Mutating a minibinder against an Hsp90 ATPase activator homologue

The target is the Activator of Hsp90 ATPase homologue 1/2-like C-terminal domain-containing protein from Actinomycetes.

Target sequence: MTARTLIRSSFTLERDYRAPPERAFQAFADPATKALWFGGPADEWEDLGTGLDFREGGHEYNEGRFHKNDIVSRFDAYYHEITPNERIVYNYEMRINGEKLSVSLASIEFAPNGTGTHLTLSEYGVFFDELDDPRGRELGTIDLLDSLGRLLDA

Starting minibinder sequence: MKFSELSREERGRVLVLLRRLVRRIAEEEGRDPDDVPELRGSSLFYAFTMDIFDEVVEKYGENPTEEDYLEFLQ

Modelled complex:
Amino acid sequence: MTARTLIRSSFTLERDYRAPPERAFQAFADPATKALWFGGPADEWEDLGTGLDFREGGHEYNEGRFHKNDIVSRFDAYYHEITPNERIVYNYEMRINGEKLSVSLASIEFAPNGTGTHLTLSEYGVFFDELDDPRGRELGTIDLLDSLGRLLDA
Amino acid sequence: MKFSELSREERGRVLVLLRRLVRRIAEEEGRDPDDVPELRGSSLFYAFTMDIFDEVVEKYGENPTEEDYLEFLQ
Repeated sequence: MTARTLIRSSFTLERDYRAPPERAFQAFADPATKALWFGGPADEWEDLGTGLDFREGGHEYNEGRFHKNDIVSRFDAYYHEITPNERIVYNYEMRINGEKLSVSLASIEFAPNGTGTHLTLSEYGVFFDELDDPRGRELGTIDLLDSLGRLLDA
Repeated sequence: MKFSELSREERGRVLVLLRRLVRRIAEEEGRDPDDVPELRGSSLFYAFTMDIFDEVVEKYGENPTEEDYLEFLQ
């Protein structure tokens, strides 16, 4: 018998980008650049606000509303370790309508690959009470990394 | 009754059920059950589930069966 559940999951994704590590890193570090690839589709997503304090101990948030059913989705991240052009380590929380669905630890590594970049993203997450799904999180993250590729390689 | 009025545990059960059903439908149609458009992203699937639940309850009544969801989704 299970009244409440906690699902634990991890995944690692890798991408090769034509952009050099400095440009790929800046797409995470610079608020204006990050806004171009990080978020929901513009025709389905109303931006309620973003903020990025990109430093160790800094906080990031991204909040939006789905037009169709008025659901508010909120991302909050807290940066733990930043090595310029090489590595970012942070945790983040996901909420829908104020209710916390998951907490994750994430790391992103940038390595030279010829004149481009080999990016490695790894996450370990815990997902509360069947309200969220690790595979869906992984697939959504894949979409974000592909969007980043379209920005960087354009 | 709306999805938003369900208890936390009830919402979880509906999310699990619908995730299983959309994967099953994909598999039966020869698509990859591990890469279903409705499942790409936590917020998107939650929104999808809310809409489906509310519509299924409206069409089939307050205690829809698994078969009711399957019929509605197909």

Every structure and binding outcome here is a computational prediction, and none comes from an assay.

Round 1 makes the binder mutations L15→Y, D35→W and F48→L. L15, in the first helix, rests against target L131, the loop residue D35 grazes target L139, and F48, in the second helix, has no lasting contact. The set yields a binder predicted to grip the target far less firmly than the starting design does. The model cannot place it reliably, so there are no new contacts to interpret. The larger aromatic rings may be hard to accommodate, but no single mutation can be blamed. The starting sequence remains the working design, the one on which the next mutations are made.

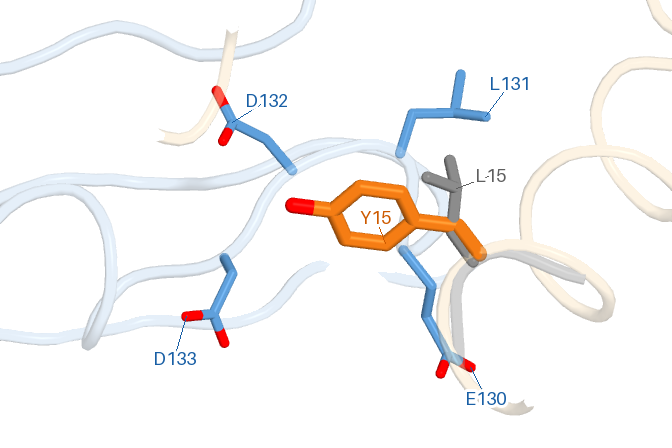
L15→Y beside target E130, L131, D132 and D133, with the old side chain in gray, the new one in orange and target residues in blue. In every panel, a dashed line is a polar contact in that particular model; the text goes by what most predictions agree on, which may be fewer bonds.

Round 2 tries R19→Q in the first helix, where the arginine lies against target D133. Our model suggests that this has little effect on recognition of the target. Glutamine touches the same aspartate, so a long polar side chain seems sufficient here, even without a charge. The working design keeps R19.

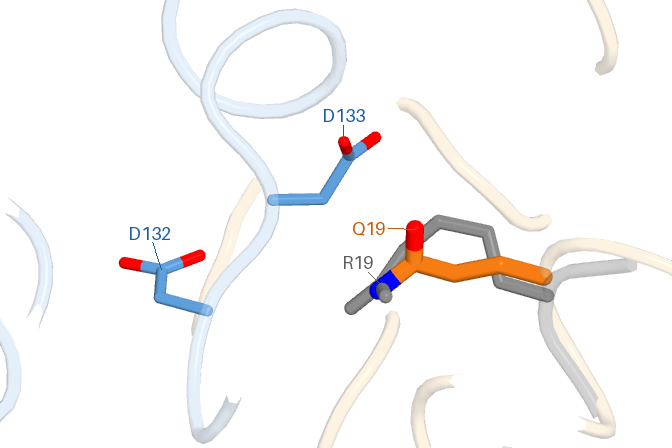
R19→Q beside target D132 and D133.

Round 3 pairs L15→R with Y46→F. L15 contacts target L131, while Y46, in the second helix, sits against target I71 and I96. Introduced into the binder, the pair gives a predicted affinity that is severely compromised, and it is dropped. R15 forms a salt bridge with target D132 and hydrogen bonds to the backbone of target E130 through D132. F46 retains the tyrosine's partners, while binder R40 loses its hydrogen bond to the backbone of target L139. These contacts do not readily explain so large a loss, though burying a charge or removing the hydroxyl could carry a cost.

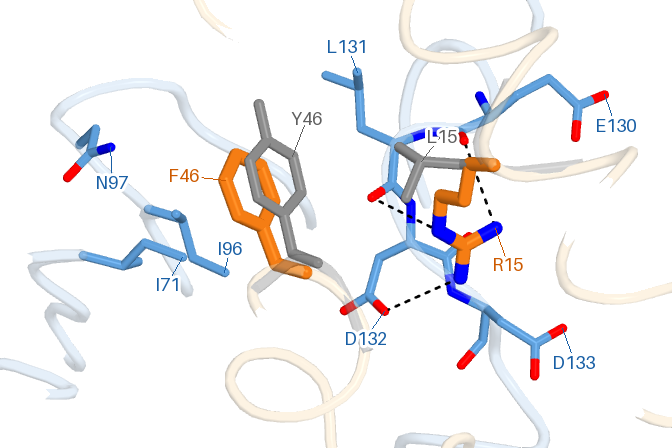
L15→R and Y46→F with target I71, I96 and E130 through D133.

Round 4 combines E27→K, S42→T and M50→Q. E27, in the first helix, makes no regular contact with the target. In the second helix, S42 hydrogen bonds to target D132 and R137, and M50 leans on target I71. The predicted consequence is strengthened binding. T42 keeps the serine's hydrogen bonds and adds packing against D132, Q50 stays on I71 while hydrogen bonding to the backbone of target N69, and K27 remains unengaged. The second-helix mutations plausibly help by adding interactions while preserving old ones, although their shares cannot be separated. All three enter the working design.

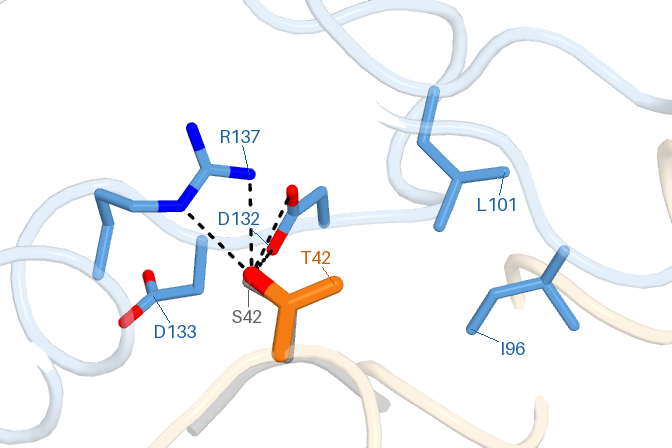
S42→T among target I96, L101, D132, D133 and R137.

Round 5 introduces E9→R and D35→F. E9, in the first helix, touches target T2, and D35 brushes target L139. The pair yields a binder expected to hold the target much less firmly than the working design does, and it is set aside. R9 and F35 only skim those same partners, and the binder shifts position. Its loop finds new contacts, but binder D34 loses its hydrogen bond to target R135 and binder R40 lets go of L139. The new arrangement appears to be a poor substitute for the old one.

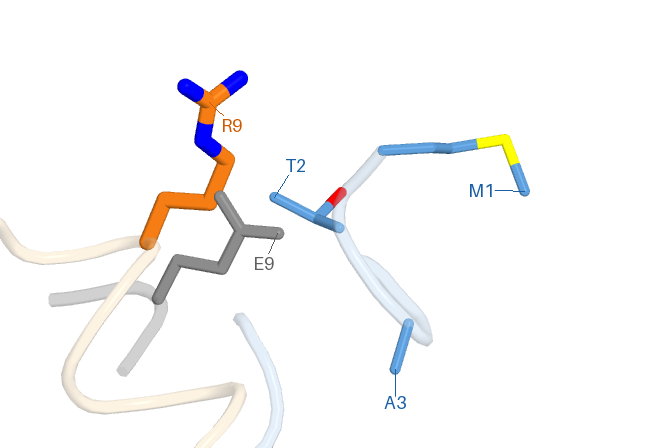
E9→R near target M1, T2 and A3.

Round 6 tests G12→A and A47→I. G12, in the first helix, is just within reach of target D129, E130 and L131. A47, in the second, hydrogen bonds through its backbone to target N69. Our model suggests that the pair enhances recognition of the target. A12 settles against E130, while I47 keeps the backbone bond and nestles among target W45, F66 and I71. Binder T42 also gains contact with target M94 and I96, and a salt bridge to target D133 passes from binder R19 to R23. Better coverage of the hydrophobic patch is a likely reason, and alanine may also steady the first helix. Both mutations are carried forward.

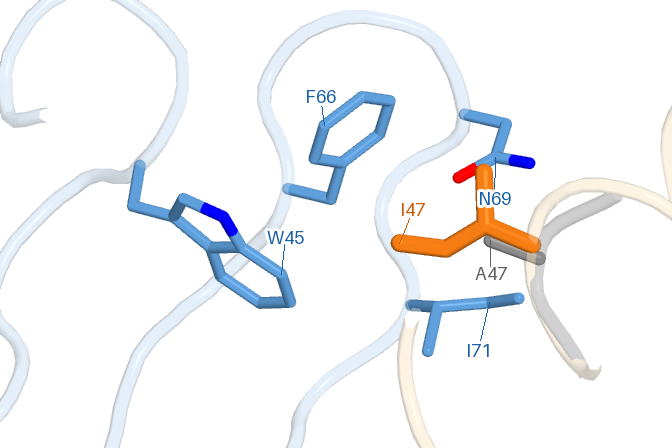
A47→I with target W45, F66, N69 and I71.

Round 7 makes R19→Y, D35→Q and R40→M. R19 lies against target D133, and D35 now rests on target L139. R40, also in the loop, contacts L139, hydrogen bonds to its backbone and forms a salt bridge with target D143. Once in the binder, these mutations give a computed affinity that is badly compromised, so they are discarded. No dependable bound structure emerges. Methionine cannot reproduce the polar interactions of R40, which makes it a reasonable suspect, but the other mutations may contribute.

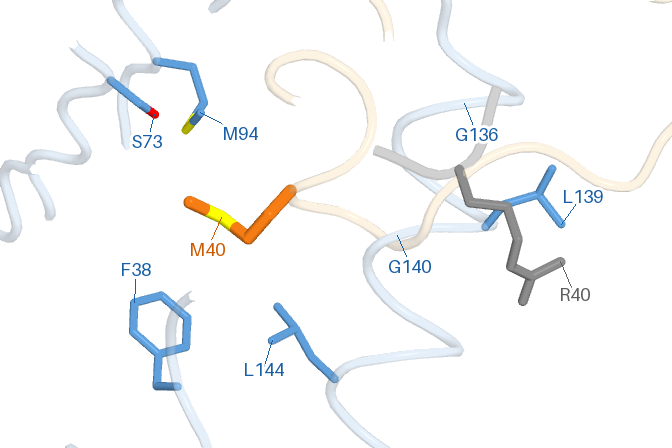
R40→M, with the variant overlaid on the earlier design's pose, near target residues including G136, L139, G140 and L144.

Round 8 brings together V16→P, D34→E and Q74→E. V16, in the first helix, touches target E130, the backbone of loop residue D34 hydrogen bonds to target R135, and Q74, at the chain's end, has no regular partner. The modelled consequence is greatly weakened binding, and the working design stands. P16 still touches E130, but E34 loses R135, and binder Q50 loses its hydrogen bond to target N69. Proline lacks the backbone hydrogen that a helix relies on, so a disturbed first helix is a plausible cause.

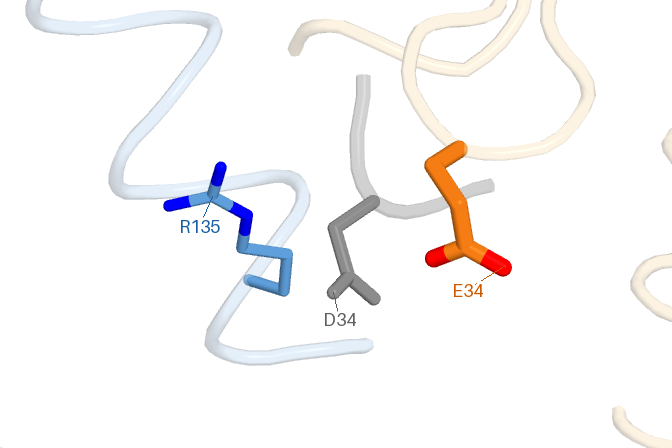
D34→E beside target R135.

Round 9 makes the single mutation I47→L. The isoleucine fits against target W45, F66 and I71, with its backbone bonded to target N69. The swap yields a binder predicted to grip less firmly than the working design, so I47 stays. Leucine touches F66, N69 and I71, but loses both W45 and the hydrogen bond. Because the two side chains match in size and are similarly hydrophobic, shape probably decides the matter: branching next to the backbone seems to suit this patch.

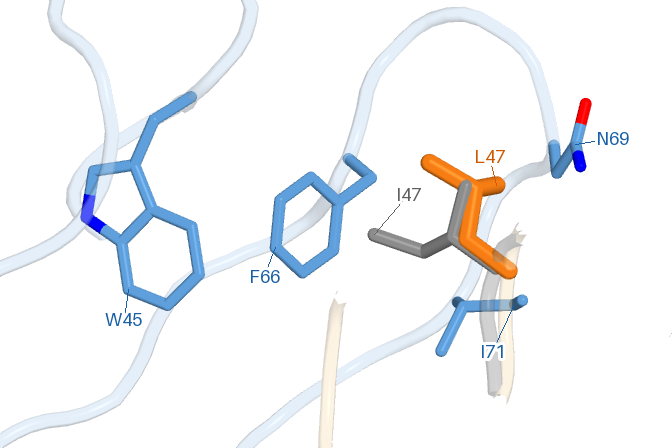
I47→L with target W45, F66, N69 and I71.

Round 10 alters the second helix with T42→N, S43→N and Y46→I. T42 contacts target M94 and I96 and hydrogen bonds to target D132 and R137. S43 touches target W45 and bonds to target S73, while Y46 spans target I71, I96 and L101. Our model suggests that the set strongly hinders recognition, and it is not kept. N42 loses the hydrogen bonds and I46 holds only I96, although N43 retains S73 and meets target F66 and I96. The loss probably reflects the missing threonine hydroxyl, the missing aromatic ring, or both.

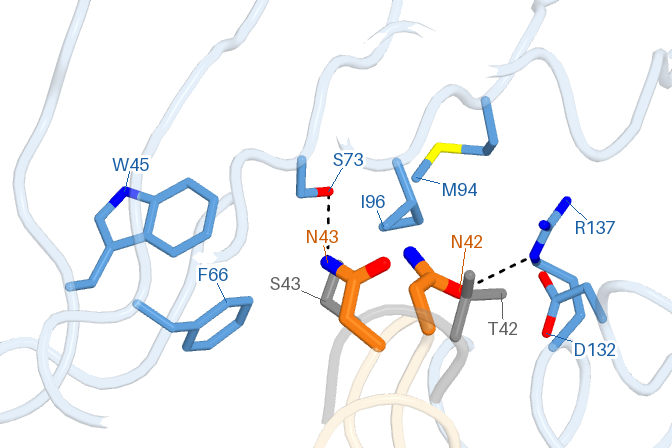
T42→N and S43→N among target W45, F66, S73, M94, I96, D132 and R137.

Round 11 alters the first helix with E9→S, A12→N and R19→H. The old residues touch target M1, E130 and D133, respectively. Built into the binder, the three give an expected affinity that is sharply compromised, and none is retained. S9 loses steady contact, N12 makes only glancing contacts, and H19 stays on D133. Binder R8 also stops packing against target D129 and L131, and binder R23 loses its salt bridge. Asparagine may fit poorly where the helix runs close to the target loop, though its effect is not isolated.

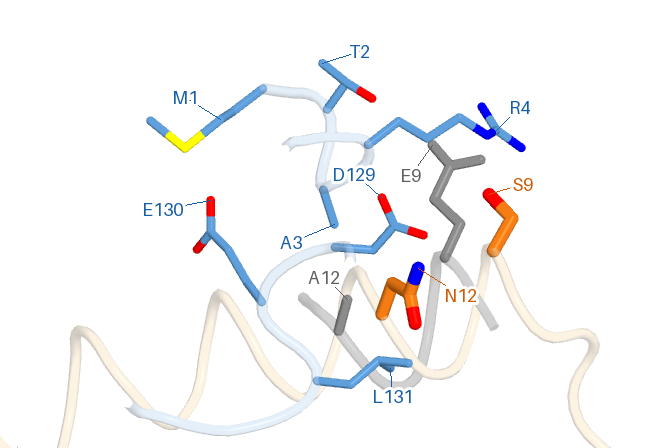
A12→N and E9→S near target M1 through R4 and D129 through L131.

Round 12 pairs L15→I with L39→R. L15 rests on target L131, and L39, in the loop, grazes target G136. The predicted consequence is much weaker binding, leaving the working design unchanged. I15 still meets L131, but the binder shifts, and R39 forms a salt bridge with target D143 while binder R40 loses its own, along with its packing against target L139. The new arginine may simply displace its neighbor from a better arrangement.

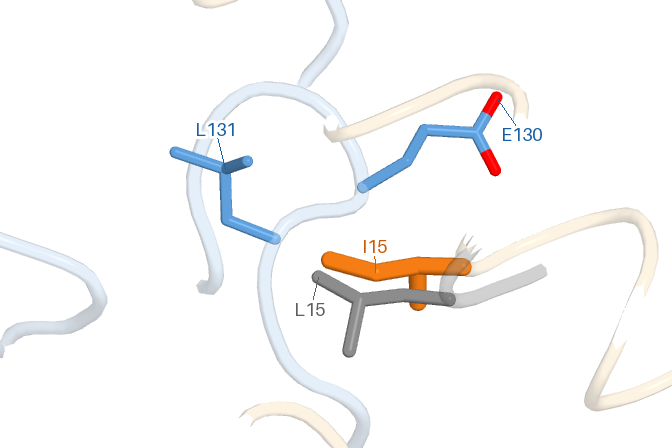
L15→I beside target E130 and L131.

Round 13 combines R8→W, L15→I and G41→H. R8, in the first helix, forms salt bridges with target E99 and D129, despite lying near the like-charged target R4. L15 contacts target L131, and loop residue G41 shares a backbone hydrogen bond with target G136. The set yields a binder modelled to grip less firmly than the working design, and it is dropped. W8 lies against target I96, E99, L101 and L131, but cannot form salt bridges, and binder R11 also loses its bridge to E99. I15 makes only slight contact, and H41 loses G136. The added hydrophobic contact apparently fails to repay the lost polar interactions.

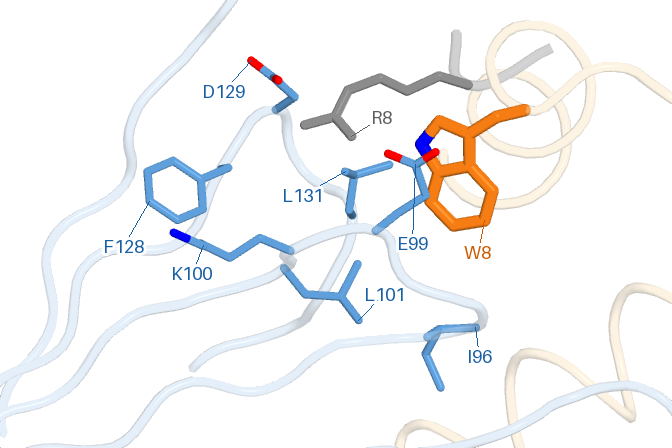
R8→W among target residues including I96, E99, L101, D129 and L131.

Round 14 tries L44→R in the second helix, where the leucine has no consistent target contact. Our model suggests that this enhances recognition, and R44 joins the working design. The arginine only just reaches target D143. Elsewhere, binder E9 gains contact with target T2, binder Y46 trades target I71 for L131, and the bridge to target D133 returns from binder R23 to R19. A positive charge near an acidic surface may help, as may these small adjustments, but direct contact explains little.

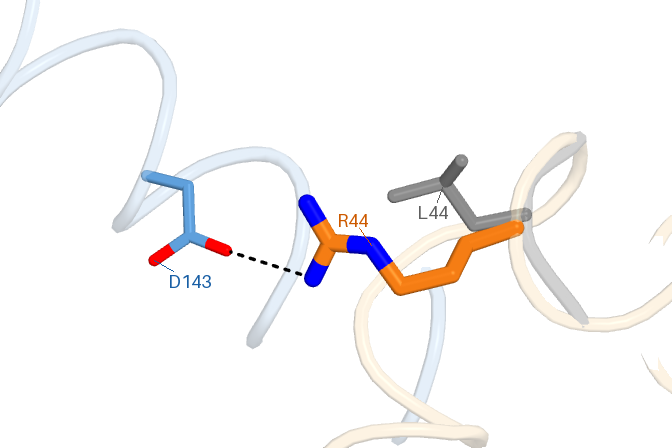
L44→R near target D143.

Round 15 tests D34→E alone, at the loop position whose backbone bonds to target R135. Introduced into the binder, it gives a predicted affinity that is essentially conserved, and D34 stays. Glutamate keeps the bond, as suits an interaction made through the backbone. This points toward proline as the problem in round 8, although the working design has changed since then.

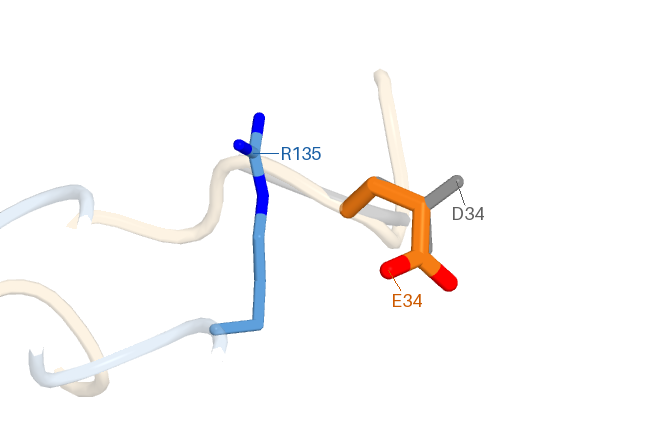
D34→E with target R135.

Round 16 makes L17→I at a first-helix position with no steady partner on the target. The computed consequence is roughly preserved binding, and L17 is retained. Isoleucine likewise stays out of the interface, which probably explains the tolerance. Binder R19 loses its salt bridge with target D133, suggesting that this bridge contributes little.

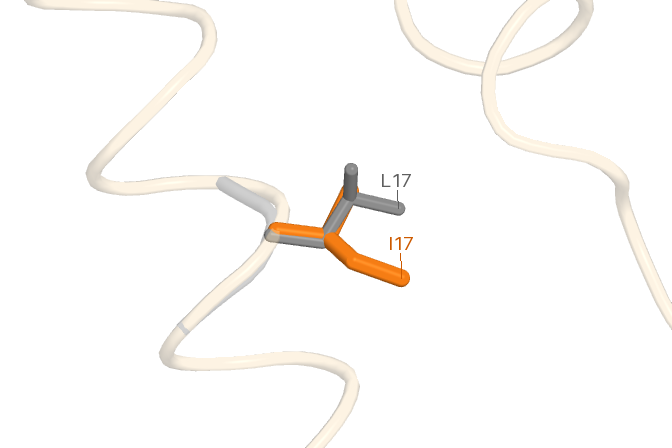
L17→I, with no target residue close enough to be drawn.

The best design overall is the working design from round 14, which carries G12→A, E27→K, S42→T, L44→R, A47→I and M50→Q. It is predicted to bind far better than the starting design, and its interface is modelled with confidence.

Final sequence: MKFSELSREERARVLVLLRRLVRRIAKEEGRDPDDVPELRGTSRFYIFTQDIFDEVVEKYGENPTEEDYLEFLQ

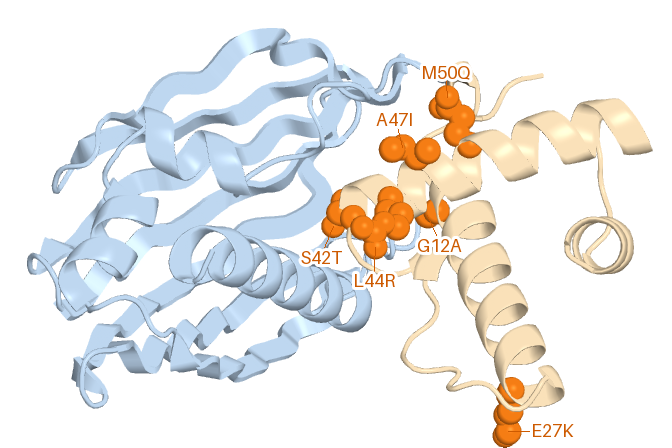
The whole final complex, with the target in pale blue, the binder in pale orange and side chains that differ from the start as orange spheres.

Against this target, the predictions favor a second helix that covers the hydrophobic strand residues and hydrogen bonds around them. The clearest preference is for isoleucine over leucine at binder position 47, facing target W45, F66 and I71. The favored designs also have small hydroxyl side chains at binder positions 42 and 43, tyrosine at 46 and glutamine at 50, though that evidence comes from combined mutations. Arginine at 44 is favored over leucine in its own right.

In the binder's first helix, the predictions favor keeping R8 and R11 near acidic target residues, and nonpolar A12, L15 and V16 against target E130 and L131. In the binder's loop, they favor R40 paired with target D143, and backbone hydrogen bonds from positions 34 and 41. Binder positions 17, 19 and 34 tolerate the mild substitutions tested alone. The predictions disfavor combinations that put proline in the first helix, replace binder L15 or D35, or add a rival charge beside R40, and they give little reward for new contacts that come at the expense of established ones.